# Minibinder variants against an LRAT domain-containing protein

The target is an LRAT domain-containing protein from Euacanthomorphacea, possibly a single domain of it.

Target sequence: MDPKKFDAEPGDLIEIDRWMYQHWAIYIGGEEVVNFAPPNGDIALEHPKGQVKREKIWEVVGNDKFKINNLLDDKYQPRERDIIVKDAVRMVGLELPYHLTFCNCEHFVTYIRYGIPESTQCFLRV

Starting binder: SEIMKLFFKMTRISVNGLKKGNYKEAARQVAENLEKLAKLLEDPDVKRSAKELIKFIKENEGAKDQKAVLMKVGKMIFYLLLAYLLSQ

In silico complex, binder last:
Amino acid sequence: MDPKKFDAEPGDLIEIDRWMYQHWAIYIGGEEVVNFAPPNGDIALEHPKGQVKREKIWEVVGNDKFKINNLLDDKYQPRERDIIVKDAVRMVGLELPYHLTFCNCEHFVTYIRYGIPESTQCFLRV
Amino acid sequence: SEIMKLFFKMTRISVNGLKKGNYKEAARQVAENLEKLAKLLEDPDVKRSAKELIKFIKENEGAKDQKAVLMKVGKMIFYLLLAYLLSQ
Repeated sequence: MDPKKFDAEPGDLIEIDRWMYQHWAIYIGGEEVVNFAPPNGDIALEHPKGQVKREKIWEVVGNDKFKINNLLDDKYQPRERDIIVKDAVRMVGLELPYHLTFCNCEHFVTYIRYGIPESTQCFLRV
Repeated sequence: SEIMKLFFKMTRISVNGLKKGNYKEAARQVAENLEKLAKLLEDPDVKRSAKELIKFIKENEGAKDQKAVLMKVGKMIFYLLLAYLLSQ
């Protein structure tokens, strides 16, 4: 029942269906997530900065549908779970450039879980 | 910090280039700022990644789809920023 709704392990990616868009977070255990979003919500049209925040998952999810979605596991080896969590937590409190096309919530979580999943493989060799 | 200022500047250049359609010029300006960034970076893996992004931009100056090149560059700037922060 309620246990059915929460079967995530630390390092898993959480996809939250906001109807018009998807929001992404990294589960870090203890019913908490780390996510990257503009300071006044989880999407912005013209905001030059986002914040990395540690939040309670149920406050982020609210009444929206959500799922565990480790979307690139079929392409890339995820990093070790304790490393994913450590790196996500290290970044809490940072303000970073935010843009829906270049540097949004999804780009943040995919980098933390997978390292350098796509075009950066051609010159980073992780 | 000077390094963070360069990352914000390169993101702004990429965003403005996308808005104005000046894709090739924006990528060229990003490469110029990446040269400055690379000199400031201390971690050898991150410095190398910056230089490889410069190489990517130069190798794609003749590409047909310069908008696609700039879109990749903008994402690569963000991934480079994350790599830098995690190297600290």

All structures and binding effects described here were computed, and none was measured.

## 1. F78L, L82V

Our model estimated that F78L with L82V greatly diminished binding. In helix 4 of the binder, F78 had packed against target F36, L96, C103, H107 and F108, and L82 against target F108 and Y111. The variant had no reliable pose; shrinking both side chains probably underfilled this largely aromatic patch.

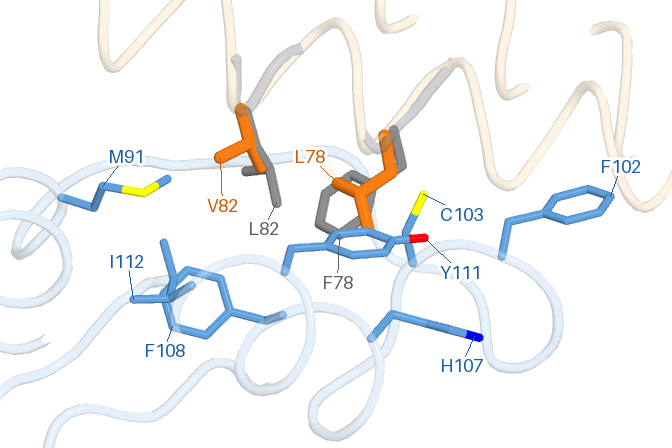
F78L and L82V near target H107, F108 and Y111, with old side chains gray, new ones orange and target residues blue. Here and below, any dashes link polar atoms that lie close in one sampled model; only those that persist from model to model count as bonds in the text.

## 2. F8Y, L81I

The F8Y, L81I variant, set against the running best, was a far weaker predicted binder. Y8, in helix 1, gained a hydrogen bond to the target's E95 backbone but lost target K49. I81 kept target P97 but lost L96, and binder Y79 left target H107. The new bond apparently could not offset the lost packing.

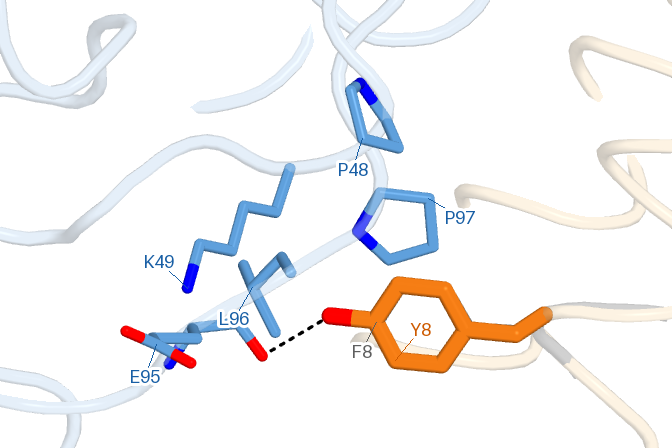
F8Y beside target K49, E95, L96 and P97.

## 3. F78L, L81K

The predicted outcome for F78L with L81K, compared with the running best, was a large loss. No dependable pose emerged. Besides removing the ring at 78, the pair put a charge where leucine had covered target L96 and P97, and either change could have been costly.

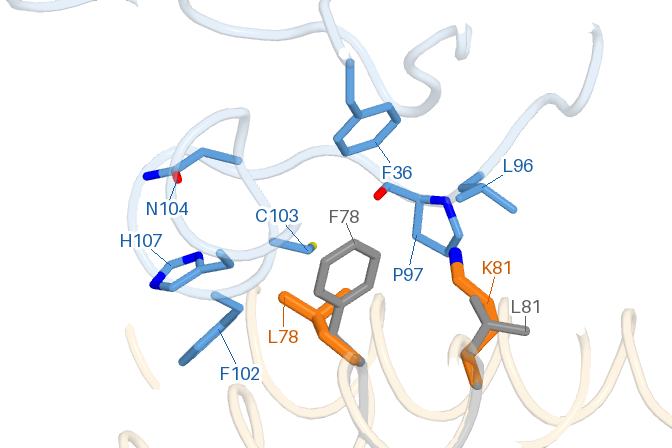
F78L and L81K, laid onto the earlier design's pose, near target F36, L96, P97 and H107.

## 4. F8W, T11H

F8W with T11H was flagged for a predicted affinity gain and became the running best. W8 kept the contacts with target K49, L96 and P97. Threonine 11 had reached only target P97, whereas histidine added Y98, F102 and a hydrogen bond to the Y98 backbone. That richer contact plausibly outweighed binder S14, V15 and K75 leaving target F102.

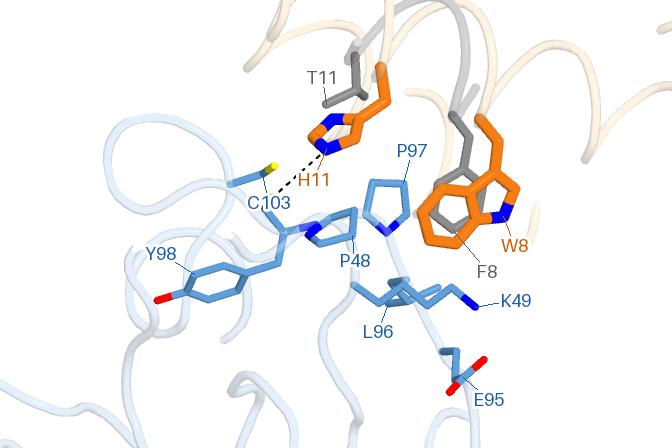
F8W and T11H against target K49, L96, P97 and Y98.

## 5. W8F, E52K

Carrying W8F and E52K, the modelled complex appeared less stable than the running best. Both rings at 8 touched target K49, L96 and P97, and neither residue at 52 made lasting contact. Tryptophan's broader surface may have mattered, but so may the charge reversal in helix 3.

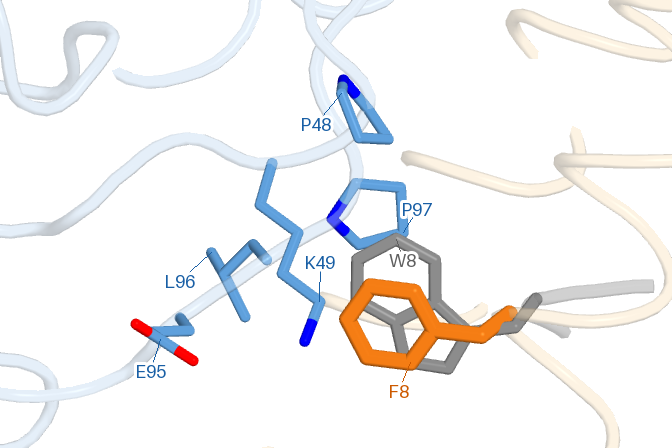
W8F beside target K49, L96 and P97.

## 6. Y79L, L82Y, A83L

Y79L, L82Y and A83L made predicted binding much weaker. Binder Y79 had rested on target H107, Y111 and I116, with L82 and, marginally, A83 also meeting Y111. The variant could not be placed with confidence; perhaps losing one ring while adding bulk nearby spoiled the fit around Y111.

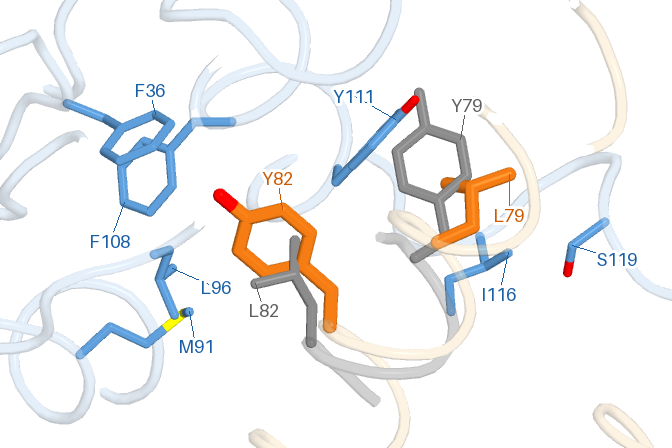
Y79L and L82Y near target F108, Y111 and I116.

## 7. S14I, M76L, Y79F, A83E

Our model estimated that S14I, M76L, Y79F and A83E boosted binding, and all were carried forward. I14 reached target F102, and L76 target F123 and L124, where their predecessors had no stable contact. F79 kept target H107 and Y111 while trading I116 for F123, and E83 only grazed the surface. Added hydrophobic packing was the likely benefit, though no mutation was isolated.

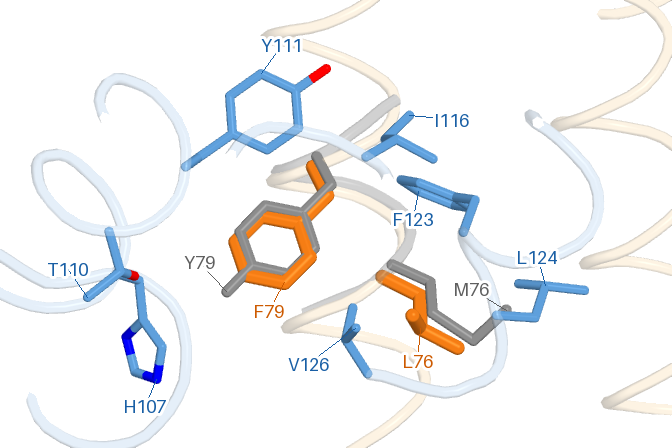
Y79F and M76L among target H107, Y111, F123 and L124.

## 8. F79L, L81N, E83L

The F79L, L81N, E83L variant was predicted to bind far more weakly than the running best. L79 lost target H107, polar N81 only skimmed target L96 and P97, and position 83 stayed peripheral. Binder H11 and F78 also shed contacts, suggesting that the smaller or more polar side chains loosened the wider interface.

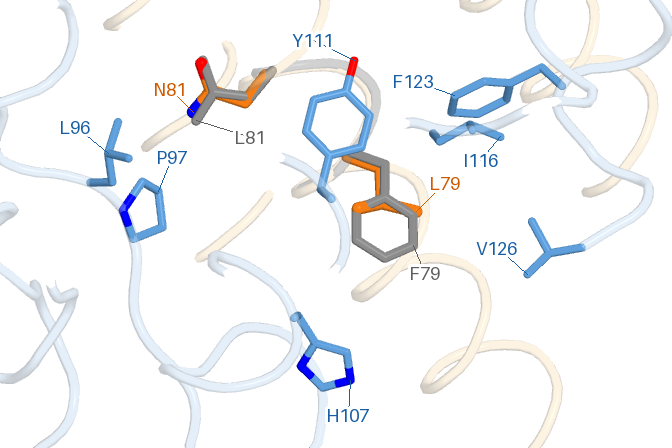
F79L and L81N near target L96, P97, H107 and Y111.

## 9. H11G, F79M, L86F

For H11G, F79M and L86F, the computed outcome was a heavy loss against the running best. No trustworthy pose remained. Glycine removed the side chain lying along target P48, P97, Y98 and F102, and methionine removed the ring against target H107 and Y111. Either could have mattered, as could the added bulk beside target M91.

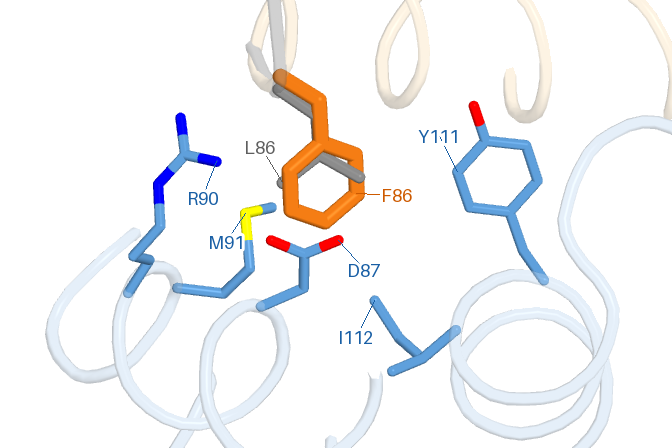
L86F near target D87, R90 and M91.

## 10. K19R, R48W, L53F, L86F

K19R, R48W, L53F and L86F were flagged for a large predicted affinity loss. R19 lost lysine's salt bridge to target E46, and W48 found no partner. F53 gained target F123, and F86 added target Y111 and I112, but binder H11, F78 and L82 lost target P48, L96 and F108, respectively. Peripheral gains seemed to come at the centre's expense.

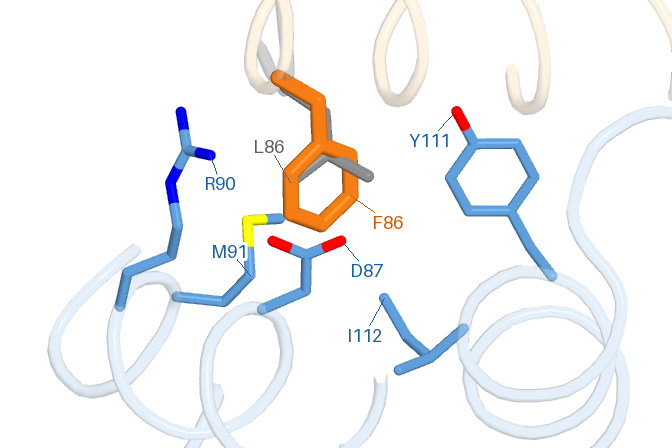
L86F among target D87, R90, M91, Y111 and I112.

## 11. N16D, A27G, K75E

With N16D, A27G and K75E, the predicted complex appeared more stable, and this became the running best. Positions 16 and 27 made no persistent target contact. E75 packed on target F102 and H107 as lysine had, and added a hydrogen bond to H107. A carboxylate can accept a bond from histidine, making this the likeliest explanation, although the other mutations may have contributed.

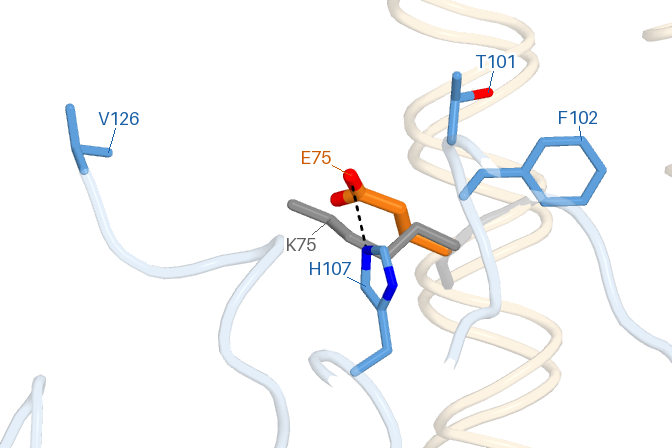
K75E beside target F102 and H107.

## 12. L18I, L82A, E83D

L18I, L82A and E83D made computed binding weaker. I18 still touched target F102, and D83 gained hydrogen bonds to target Y111. However, A82 no longer reached target F108, binder L85 left target M91, and binder Q88 lost its bond to target R90. Thinner hydrophobic packing probably outweighed the polar gains.

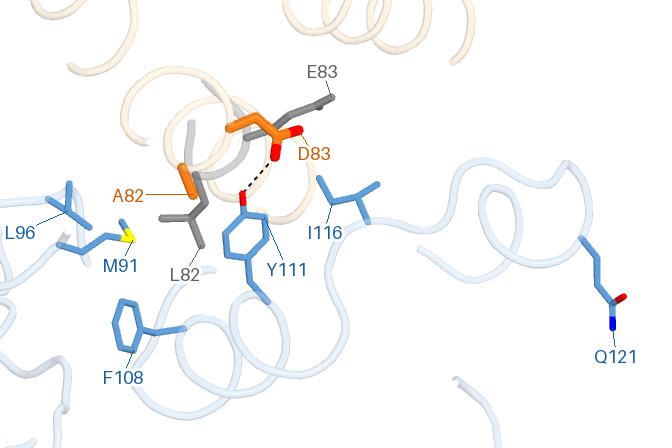
L82A and E83D near target M91, F108 and Y111.

## 13. L82F, E83Q

Our model estimated that L82F with E83Q diminished binding. F82 added target M91 and I112 to leucine's contacts, while Q83 drew away from the target. Binder F78 lost target F108 and binder F79 lost target H107, so the larger ring may have displaced its neighbours.

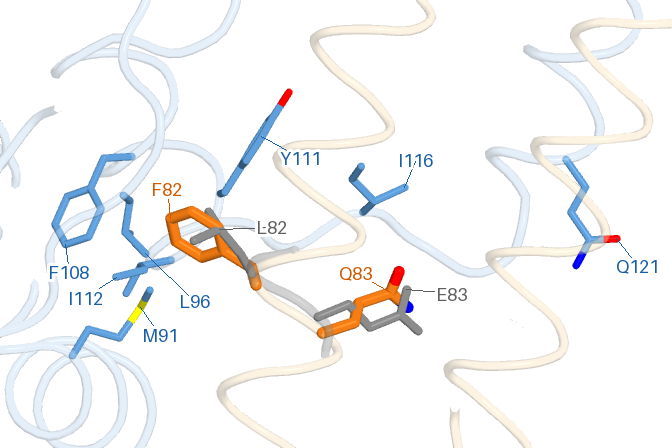
L82F and E83Q near target M91, F108, Y111 and I112.

## 14. R12Y, V15H, K19R, Q88E

The R12Y, V15H, K19R, Q88E variant was a weaker predicted binder than the running best. Y12 gave up arginine's packing on target H47, H15 merely brushed target H99, and R19 lost a faint contact with target E46. E88 retained the backbone bond to target R90. Helix 1 seemingly lost some grip on the target's loop around H47.

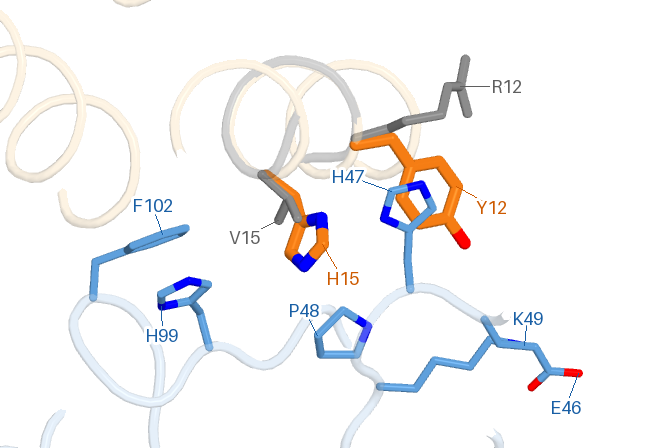
V15H and R12Y near target E46, H47, K49 and H99.

## 15. L18F, F78S

The modelled outcome for L18F with F78S was a large loss relative to the running best. F18 stayed on target F102, but S78 kept only target C103, abandoning F36, H107 and F108. Together with the F78L variants, this suggested that the site needed a large aromatic side chain.

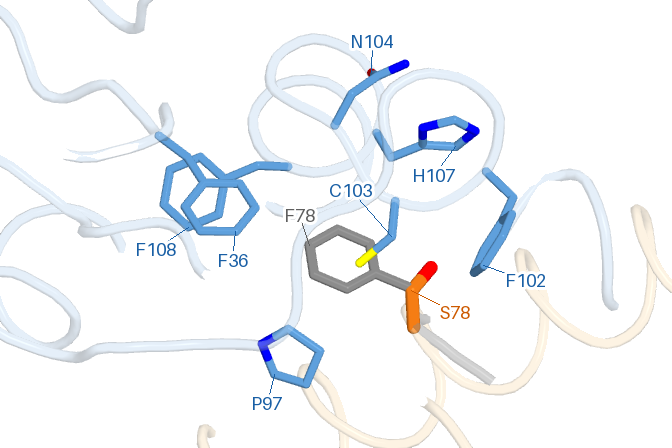
F78S facing target F36, C103, H107 and F108.

## 16. E52L, G74Q, L86I

E52L, G74Q and L86I were flagged for a steep predicted drop in affinity. L52 gained target C122, and I86 added target Y111. Q74 packed on target H99 and F102, where glycine had scarcely touched F102. Meanwhile binder H11 and I14 lost F102, and H11 lost its bond to target Y98, as though the new side chain had crowded out helix 1.

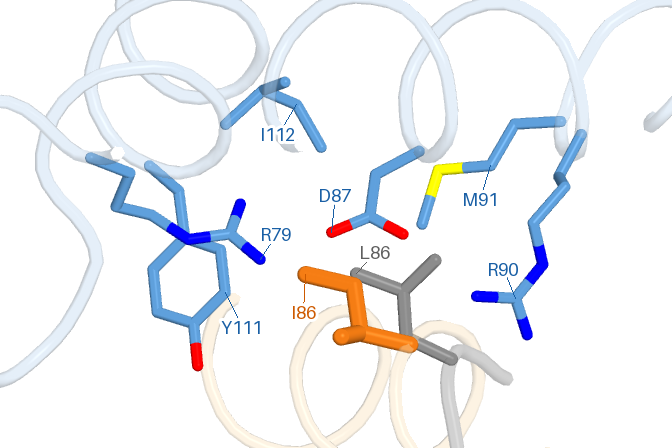
L86I near target D87, R90, M91 and Y111.

## 17. K19Y, L53R, G74K

Carrying K19Y, L53R and G74K, the computed complex appeared far less stable than the running best. Neither Y19 nor R53 held on to the target. K74 lay against target H99 and F102, the pose shifted, and H11 and I14 lost the same contacts as with G74Q. The repetition pointed to little spare room at 74.

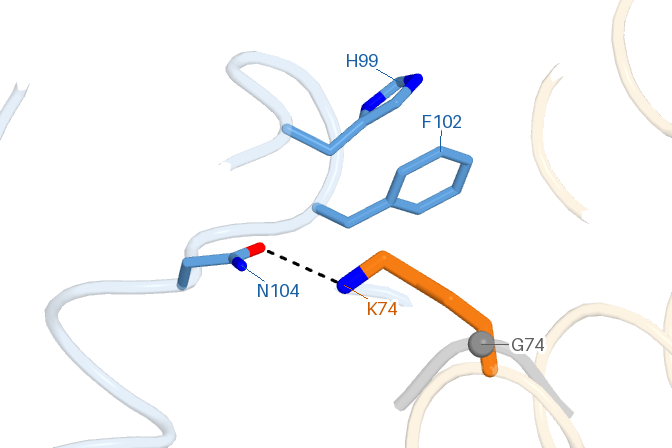
G74K beside target H99, F102 and N104.

## 18. D45E, E75D

D45E with E75D made predicted binding much weaker. Position 45 remained away from the target. The shorter D75 kept the hydrogen bond to target H107 and the contact with F102, but no longer packed on H107. Glutamate's reach may have mattered, though the contacts hardly explained so large a loss.

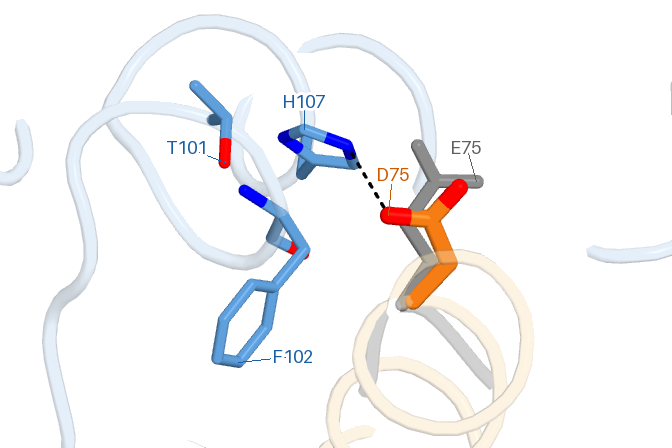
E75D beside target T101, F102 and H107.

## 19. R12N, L82F, L86E

Our model estimated that R12N, L82F and L86E sharply diminished binding. N12 lost target H47, and F82 again coincided with binder F78 and F79 losing target F108 and H107. E86 formed a salt bridge with target R79, but gave up leucine's packing on M91 and sat near the target's like-charged D87, probably a poor exchange.

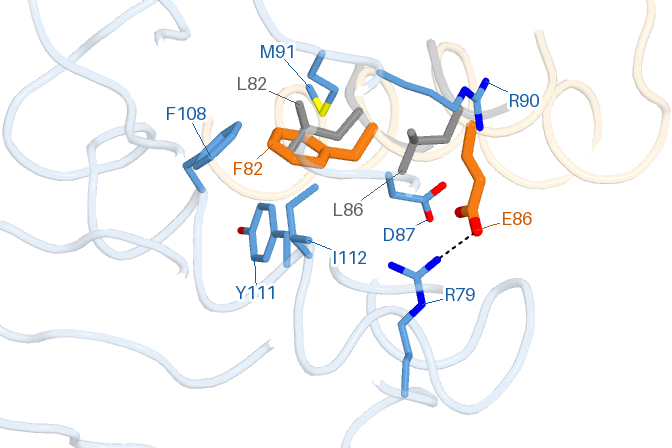
L82F and L86E near target R79, D87, M91 and F108.

## The final design

Variant 11 was the best overall, with a confidently modelled interface and far stronger predicted binding than the start. It carried F8W, T11H, S14I, N16D, A27G, K75E, M76L, Y79F and A83E.

Final binder: SEIMKLFWKMHRIIVDGLKKGNYKEAGRQVAENLEKLAKLLEDPDVKRSAKELIKFIKENEGAKDQKAVLMKVGELIFFLLLEYLLSQ

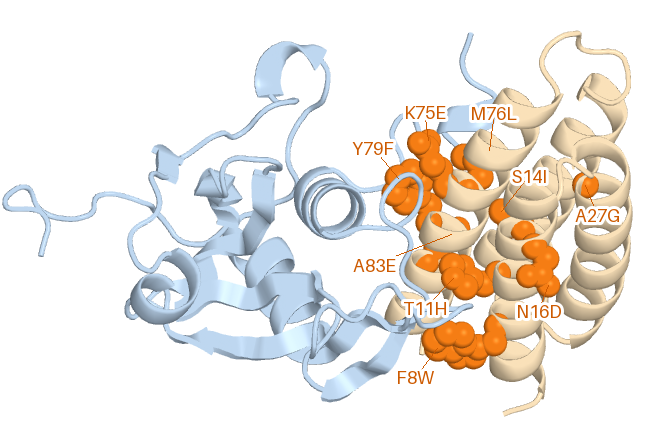
The final complex, with the target pale blue, the binder pale orange and side chains that differ from the start as orange spheres.

## What the target wants

The predictions favored a hydrophobic face on binder helix 4. At its centre, F78 met target F36, C103, H107 and F108, and an aromatic at 79 met target H107 and Y111. Leucines at 76, 81, 82, 85 and 86 covered target F123, P97, F108, Y111 and M91, and glutamate at 75 both packed on and hydrogen-bonded to target H107.

On helix 1, they favored W8 over target K49, L96 and P97, H11 bonded to the target's Y98 backbone, R12 against target H47, and aliphatic residues at 14 and 18 against target F102.

They disfavored losing the rings at 78 or 79, replacing leucine at 81, 82 or 86, putting a long side chain at G74, and shortening E75. Because mutations always came in groups, these preferences are inferences, but new peripheral contacts repeatedly failed to compensate when established packing was lost.